The target is holo-[acyl-carrier-protein] synthase from Dehalococcoides mccartyi.

Target sequence: MLYTGTDIIEIRRIKAAQARWGKRFLNRIFTPAELSLCKDRLPSLAARFAAKEAVIKALSLPKNQSYSEIETLNLPDGQPSVNLYGQALAKAITLGIKQISVSLSHCREYAIAMVVAQD

Starting minibinder sequence: MSKKEKALKKLKDLLAKAGRERGLSSFIIKQAYHYVARLGEEGIEELAKDILKEAEEGNYSEERKKEVKEGVKEFRKIVKEALKEVKQ

Predicted starting complex, target first:
């Protein structure tokens, strides 16, 4: 069975949230590894925010799902790769998920993520 | 390469070997490695509890619940054995 999720976000929403709540926003949403990977590049952060939302939709996780339990880093070849922790991982394992694939893209104003999980 | 980096590489290799030998998916092996690298050994017990809770509370067949319970036991053994070997 295929589980799918997609999300699109305005990059300026990430900028606005960072301006309003500072590093507390970043540390609540992103893992230290995601922050180290993306640094201050807003399109990269926005795409990974969209990836968290896409995973939540694909796995039917609750609305209060911790975003730091869904992490998108890069493989050595540069391809994005999803890591799961906590309740997100528990759900994926119990569903019998054998593979999660993610694709990211952005333009000047928007970032998008598409997730496909397969049992 | 630092001592920590060498230990994590050894853990990754041990988990991959165990996964091939026991037929575990590459997804499970990848997640186990990253979970331990980020959260340490005690995080594995919390993961096991979360999996068992999800299986019991969710809408899963009795056959699936049984598979999950057995899989959790095997998963714990593999991770603990690999960590023990890394620490020697």

Every structure here is a prediction, and every binding outcome is inferred from those structures without any measurement.

## Candidate 1

I51V+E54Q, both in the binder's helix 3, is expected to hurt. Val51 still lies against the target's Ala90 and Ile93, and Gln54 adds hydrogen bonds to target Gln87 and Lys91. However, binder residues 54 and 68 both stop packing on target Thr94. That loss may outweigh the polar gains, including a backbone hydrogen bond from Val51 to Thr94.

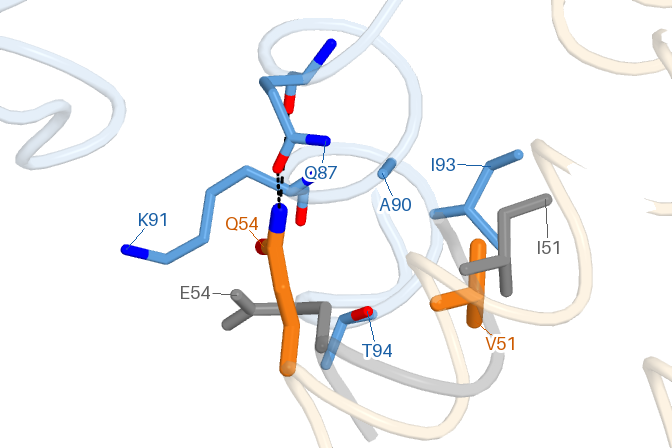
I51V and E54Q near target Gln87, Ala90, Lys91, Ile93 and Thr94, with old side chains gray, new ones orange and target residues blue. Here and below, any dashes link polar atoms that lie close in one sampled model; the text follows the consensus of the predictions, so the two can differ.

## Candidate 2

With H34Q+Y60W, computed binding goes down. In binder helix 2, His34 only grazes target Asn83 and Tyr85, whereas Gln34 rests on Asn83. In a binder loop, Trp60 covers target Thr94 and Leu95 as tyrosine does. These contacts do not explain the decline.

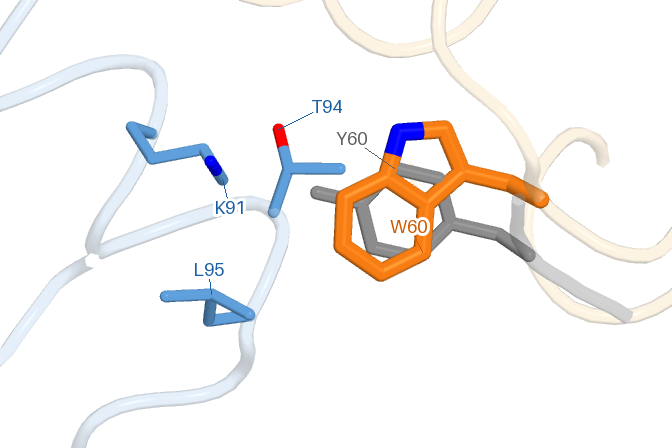
Y60W beside target Lys91, Thr94 and Leu95.

## Candidate 3

L47V+A55S, in binder helix 3, is inferior by the score. Val47 retains contact with target Leu89, and Ser55, like alanine, just brushes target Thr94. With the partners unchanged, the cause is unclear, though valine and serine both favor a helix less than the residues they replace.

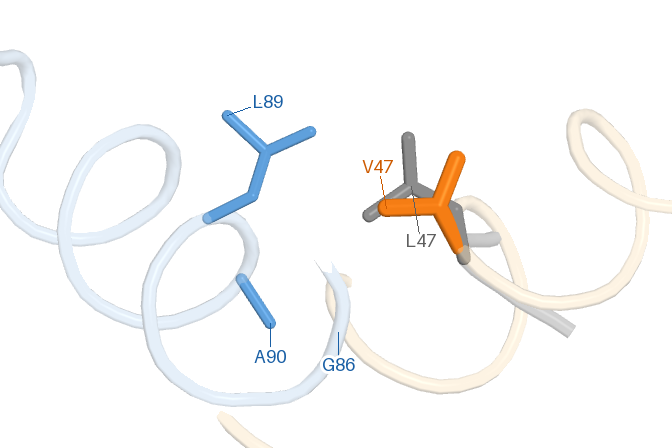
L47V with target Gly86, Leu89 and Ala90.

## Candidate 4

D50F is computed to be favorable and becomes the current lead. Asp50, in binder helix 3, hardly reaches target Gly86, Gln87 and Ala90, while phenylalanine settles against Gly86 and Gln87. Glycine leaves its backbone exposed, and a flat, nonpolar ring probably covers that surface better than a short, charged side chain.

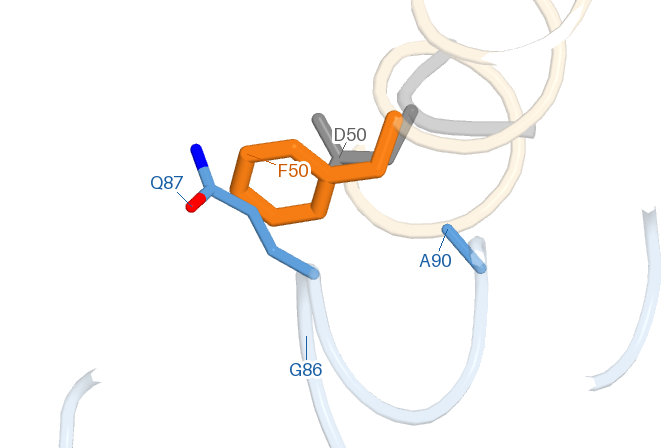
D50F next to target Gly86, Gln87 and Ala90.

## Candidate 5

Q31N+F75L leaves computed binding about level and is not adopted. Gln31, in binder helix 2, hydrogen-bonds to the backbone of target Val82 and Leu84. The shorter asparagine keeps only the Leu84 bond, along with packing on target Leu89. Position 75, in binder helix 4, has no lasting target contact with either side chain. Binder Arg38 also loses a salt bridge to target Glu71.

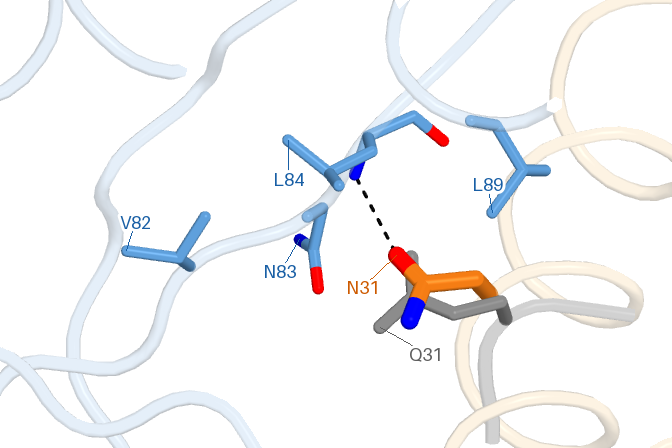
Q31N among target Val82, Asn83, Leu84 and Leu89.

## Candidate 6

Q31N alone is also computed to be neutral, so the current lead stands. The binder's amide again keeps its bond to target Leu84 and gives up Val82. Binder Ile28 leaves target Ile93, and binder Tyr35 loses a hydrogen bond to the backbone of target Gly86. One backbone bond from position 31 appears sufficient.

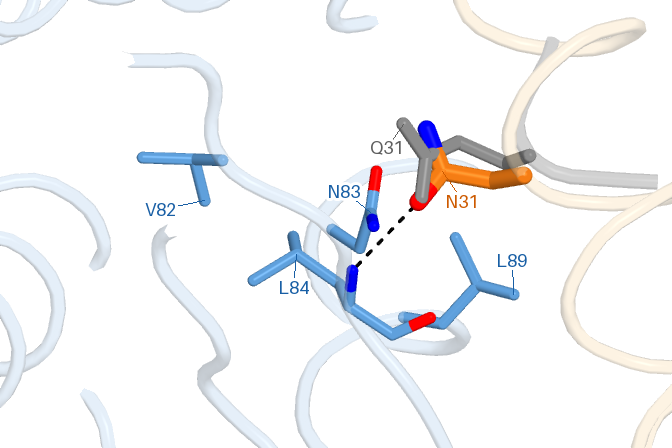
Q31N with target Val82, Asn83, Leu84 and Leu89 around it.

## Candidate 7

Computed binding goes up with Q31N+L39Y, and both mutations enter the current lead. Binder Asn31 behaves as before, and Ile28 again leaves target Ile93. Leu39, in binder helix 2, has no stable target contact, but Tyr39 reaches the target's Tyr85. Since Q31N alone is neutral, the gain probably comes from this added aromatic packing.

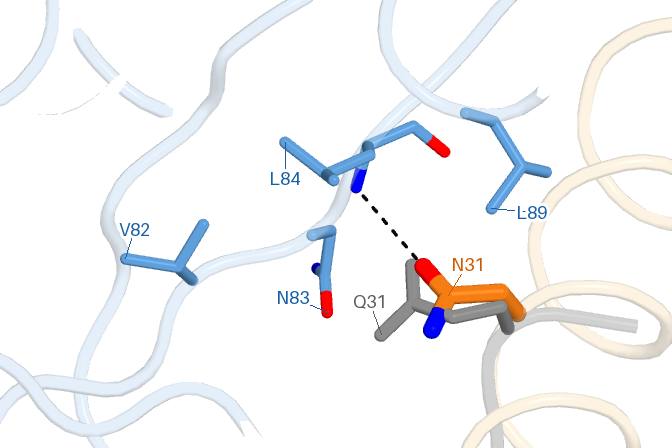
Q31N facing target Val82, Asn83, Leu84 and Leu89.

## Candidate 8

H34Y+R64N is expected to hurt badly. In the current lead, binder His34 sits against target Asn83 and Tyr85, which the bulkier tyrosine only skims. Arg64, in binder helix 4, hydrogen-bonds to the backbone of target Ile93 and Thr94, near the end of a target helix where free carbonyls suit an arginine. Asn64, probably too short, makes no lasting contact. Either loss could drive the drop.

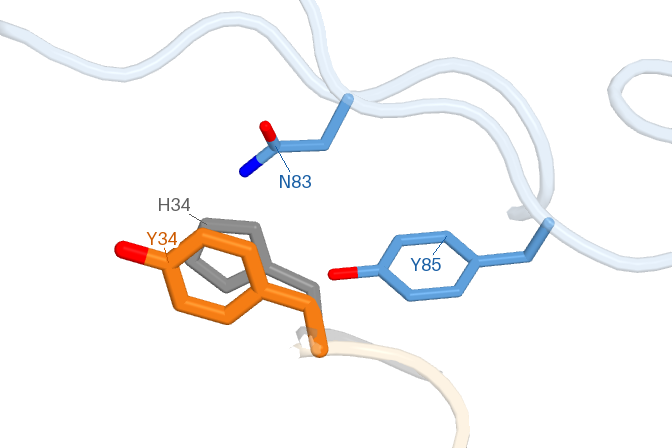
H34Y beside target Asn83 and Tyr85.

## Candidate 9

F27L+F50H is far inferior by the score. Phe27, in binder helix 2, nestles among target Leu89, Ala92, Ile97, Lys98 and Ile100. Leucine gains a backbone hydrogen bond with Lys98 but no longer reaches Leu89 or Ala92. Binder His50 keeps target Gly86 and loses Gln87, while binder Tyr35 stops packing on Gly86. Shrinking two hydrophobic rings at once plausibly leaves too little surface buried.

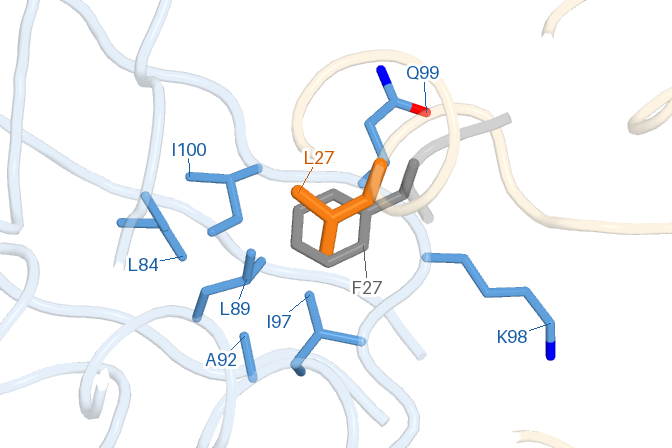
F27L amid target Leu89, Ala92, Ile97, Lys98 and Ile100.

## Candidate 10

A18R is expected to make little difference and is left out. Neither alanine nor arginine at this site in binder helix 1 holds a contact with the target, so the added charge has no evident partner there.

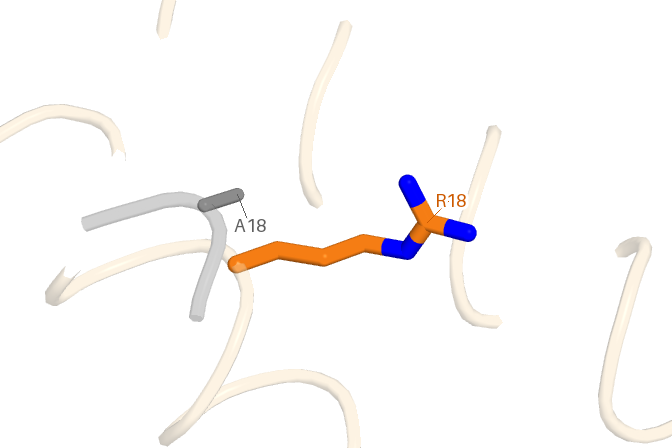
A18R, with no target residue close enough to draw.

## Candidate 11

For E54P+V68N, computed binding goes down sharply. In the current lead, binder Glu54 lies against target Lys91 and Thr94, and Val68, in binder helix 4, also meets Thr94. The candidate cannot be placed reliably on the target, so its contacts are unknown. Proline may distort helix 3, and asparagine makes a hydrophobic contact site polar.

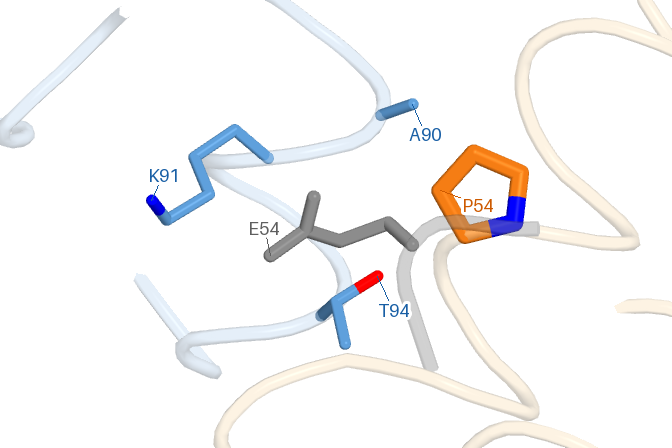
E54P laid onto the earlier design's pose, near target Ala90, Lys91 and Thr94.

## Candidate 12

N31Q+H34R is computed to be unfavorable. Binder Gln31 keeps target Leu84 and Leu89 without recovering its bond to Val82. Binder Arg34 hydrogen-bonds to target Asn83 but gives up histidine's contact with Tyr85. Binder Phe27 also loses target Leu89, and binder Lys30 loses its bond to the Val82 backbone. Position 31 has tolerated both amides, which makes Arg34 the likelier cause.

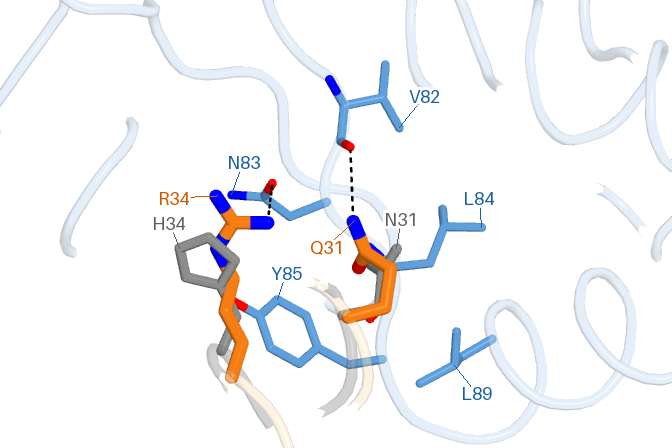
N31Q and H34R along target Val82, Asn83, Leu84, Tyr85 and Leu89.

## Candidate 13

F50E+E54A is computed to be strongly unfavorable. Binder Glu50 abandons the ring's packing on target Gly86 and Gln87, only grazing Gln87 and Ala90. Binder Ala54 trades target Lys91 for Ala90 while keeping Thr94, and binder Tyr60 gains a hydrogen bond to Thr94. The result fits the earlier preference for phenylalanine over an acid at position 50, although Ala54 may share the blame.

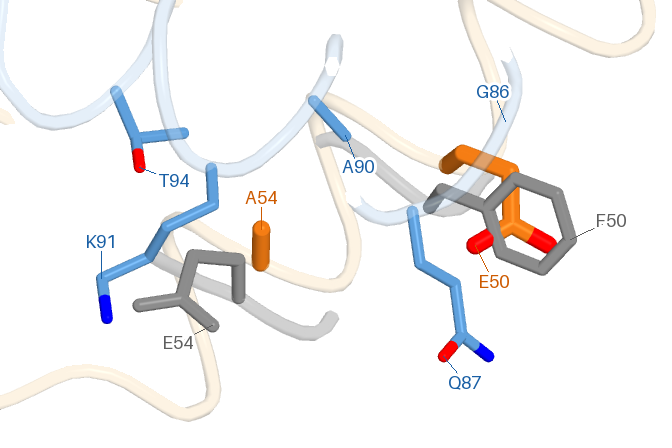
F50E and E54A opposite target Gly86, Gln87, Ala90, Lys91 and Thr94.

## Candidate 14

Y35Q+F75L is expected to help, and the pair joins the current lead. Tyr35, in binder helix 2, packs against target Tyr85, Gly86 and Leu89 and hydrogen-bonds to the Gly86 backbone. Glutamine retains just the hydrogen bond, and binder Leu75 stays off the interface. The contacts do not account for the gain. Less crowding or a change within the binder is possible, but neither mutation is tested alone.

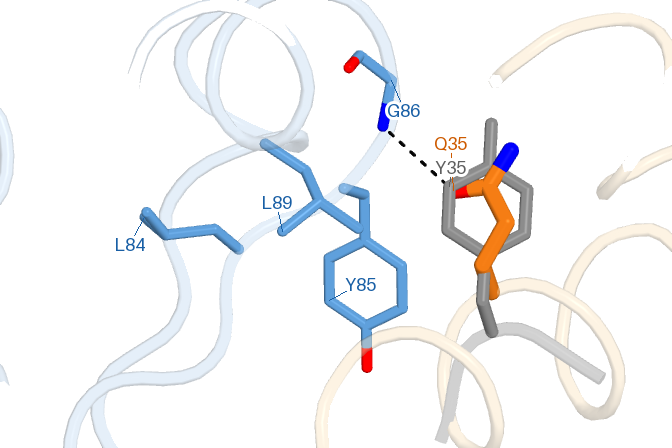
Y35Q near target Leu84, Tyr85, Gly86 and Leu89.

## Candidate 15

R38K is inferior by the score. Arg38, in binder helix 2, forms a salt bridge with target Glu71, hydrogen-bonds to the backbone of target Ser68 and lies on Tyr85. Lysine keeps only the Tyr85 contact, and a new salt bridge from binder Glu54 to target Lys91 does not compensate. Since the charge is conserved, arginine's reach and multiple hydrogen-bond donors probably matter.

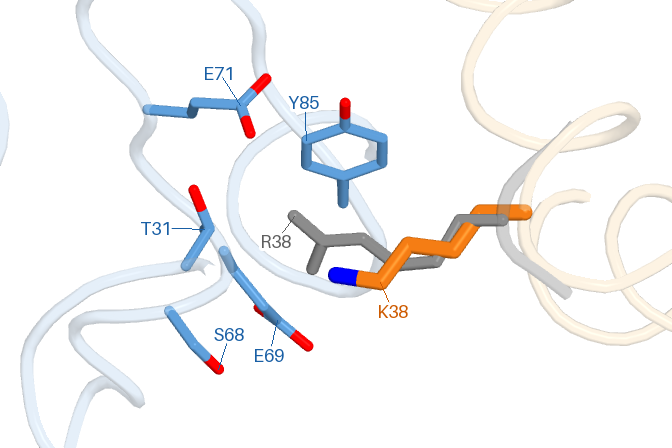
R38K with target Ser68, Glu69, Glu71 and Tyr85.

## Candidate 16

Computed binding goes down with Y60S. The binder's loop tyrosine covers target Thr94 and Leu95, whereas serine scarcely reaches Thr94, and binder Val68 loses its Thr94 contact too. A small polar side chain likely leaves this end of the target helix exposed. Bulk may not be the whole story, as the Trp60 candidate also fares worse, albeit with a second mutation.

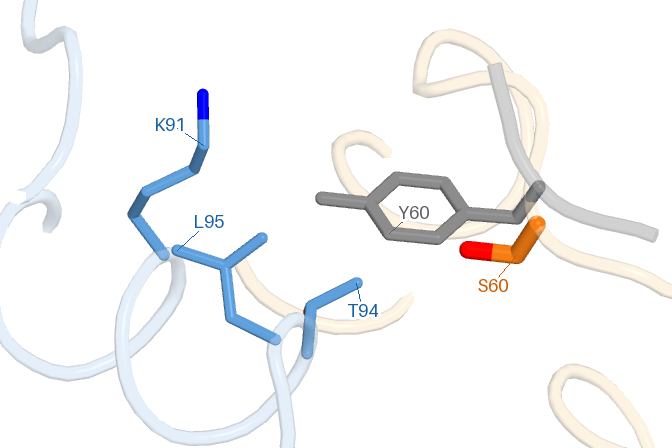
Y60S beside target Lys91, Thr94 and Leu95.

## Candidate 17

F27Y+K30A comes out about even by the score and is not carried forward. Binder Tyr27 hydrogen-bonds to the backbone of target Val82 and packs on Lys98, Gln99 and Ile100, leaving Leu89, Ala92 and Ile97. In the same binder helix, Ala30 loses lysine's bonds to target Val82 and Asn83. Binder Ser25 gains a bond to the target's Lys98 backbone, and binder Ile28 and Leu47 pick up target Ile93. These gains and losses may cancel.

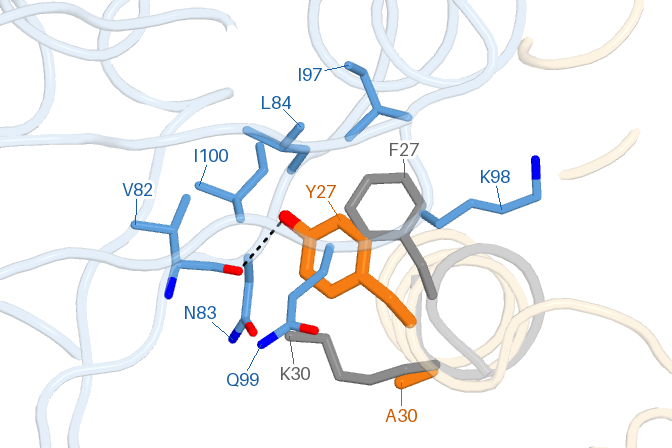
F27Y and K30A near target Val82, Asn83, Ile97, Lys98, Gln99 and Ile100.

## What the predictions favor

The best design overall is candidate 14, carrying Q31N+Y35Q+L39Y+D50F+F75L. It is far superior to the starting binder by the score, and its interface is predicted with confidence.

Final sequence: MSKKEKALKKLKDLLAKAGRERGLSSFIIKNAYHQVARYGEEGIEELAKFILKEAEEGNYSEERKKEVKEGVKELRKIVKEALKEVKQ

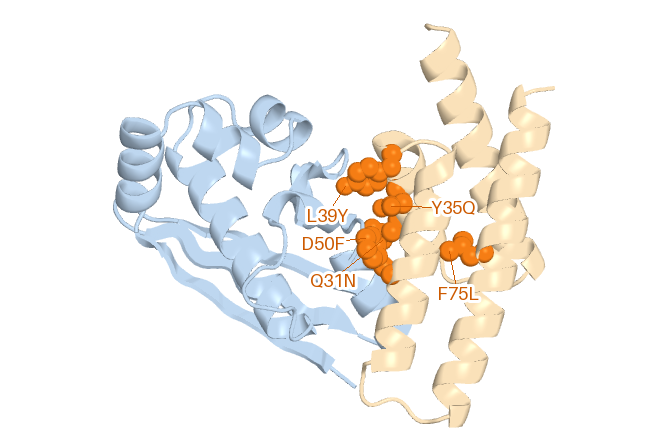
The final complex, with the target pale blue, the binder pale orange and side chains that differ from the start as orange spheres.

The predictions favor aromatic cover at several sites: binder Phe50 on target Gly86 and Gln87, Tyr39 on Tyr85, and Tyr60 on Thr94 and Leu95. Binder Phe27 fills the hydrophobic patch around target Leu89, Ile97 and Ile100, with tyrosine tolerated when paired with Ala30. Binder Leu47, Ile51, Glu54 and Val68 complete the packing along the target helix from Leu89 to Thr94, and His34 fits against target Asn83 and Tyr85.

The favored polar contacts mostly go to the target's backbone. An amide at binder position 31 binds Leu84, Gln35 binds Gly86, and Arg64 binds Ile93 and Thr94. Binder Arg38 bridges target Ser68 and Glu71, a role lysine does not fill in the model.

The clearest things to avoid are an acid at binder position 50, lysine at 38 and serine at 60. Leu27, His50, Asn64, Pro54, Asn68 and replacements for His34 are also suspect, though each appears only alongside another mutation. New hydrogen bonds are not expected to pay off reliably when they come at the cost of packing.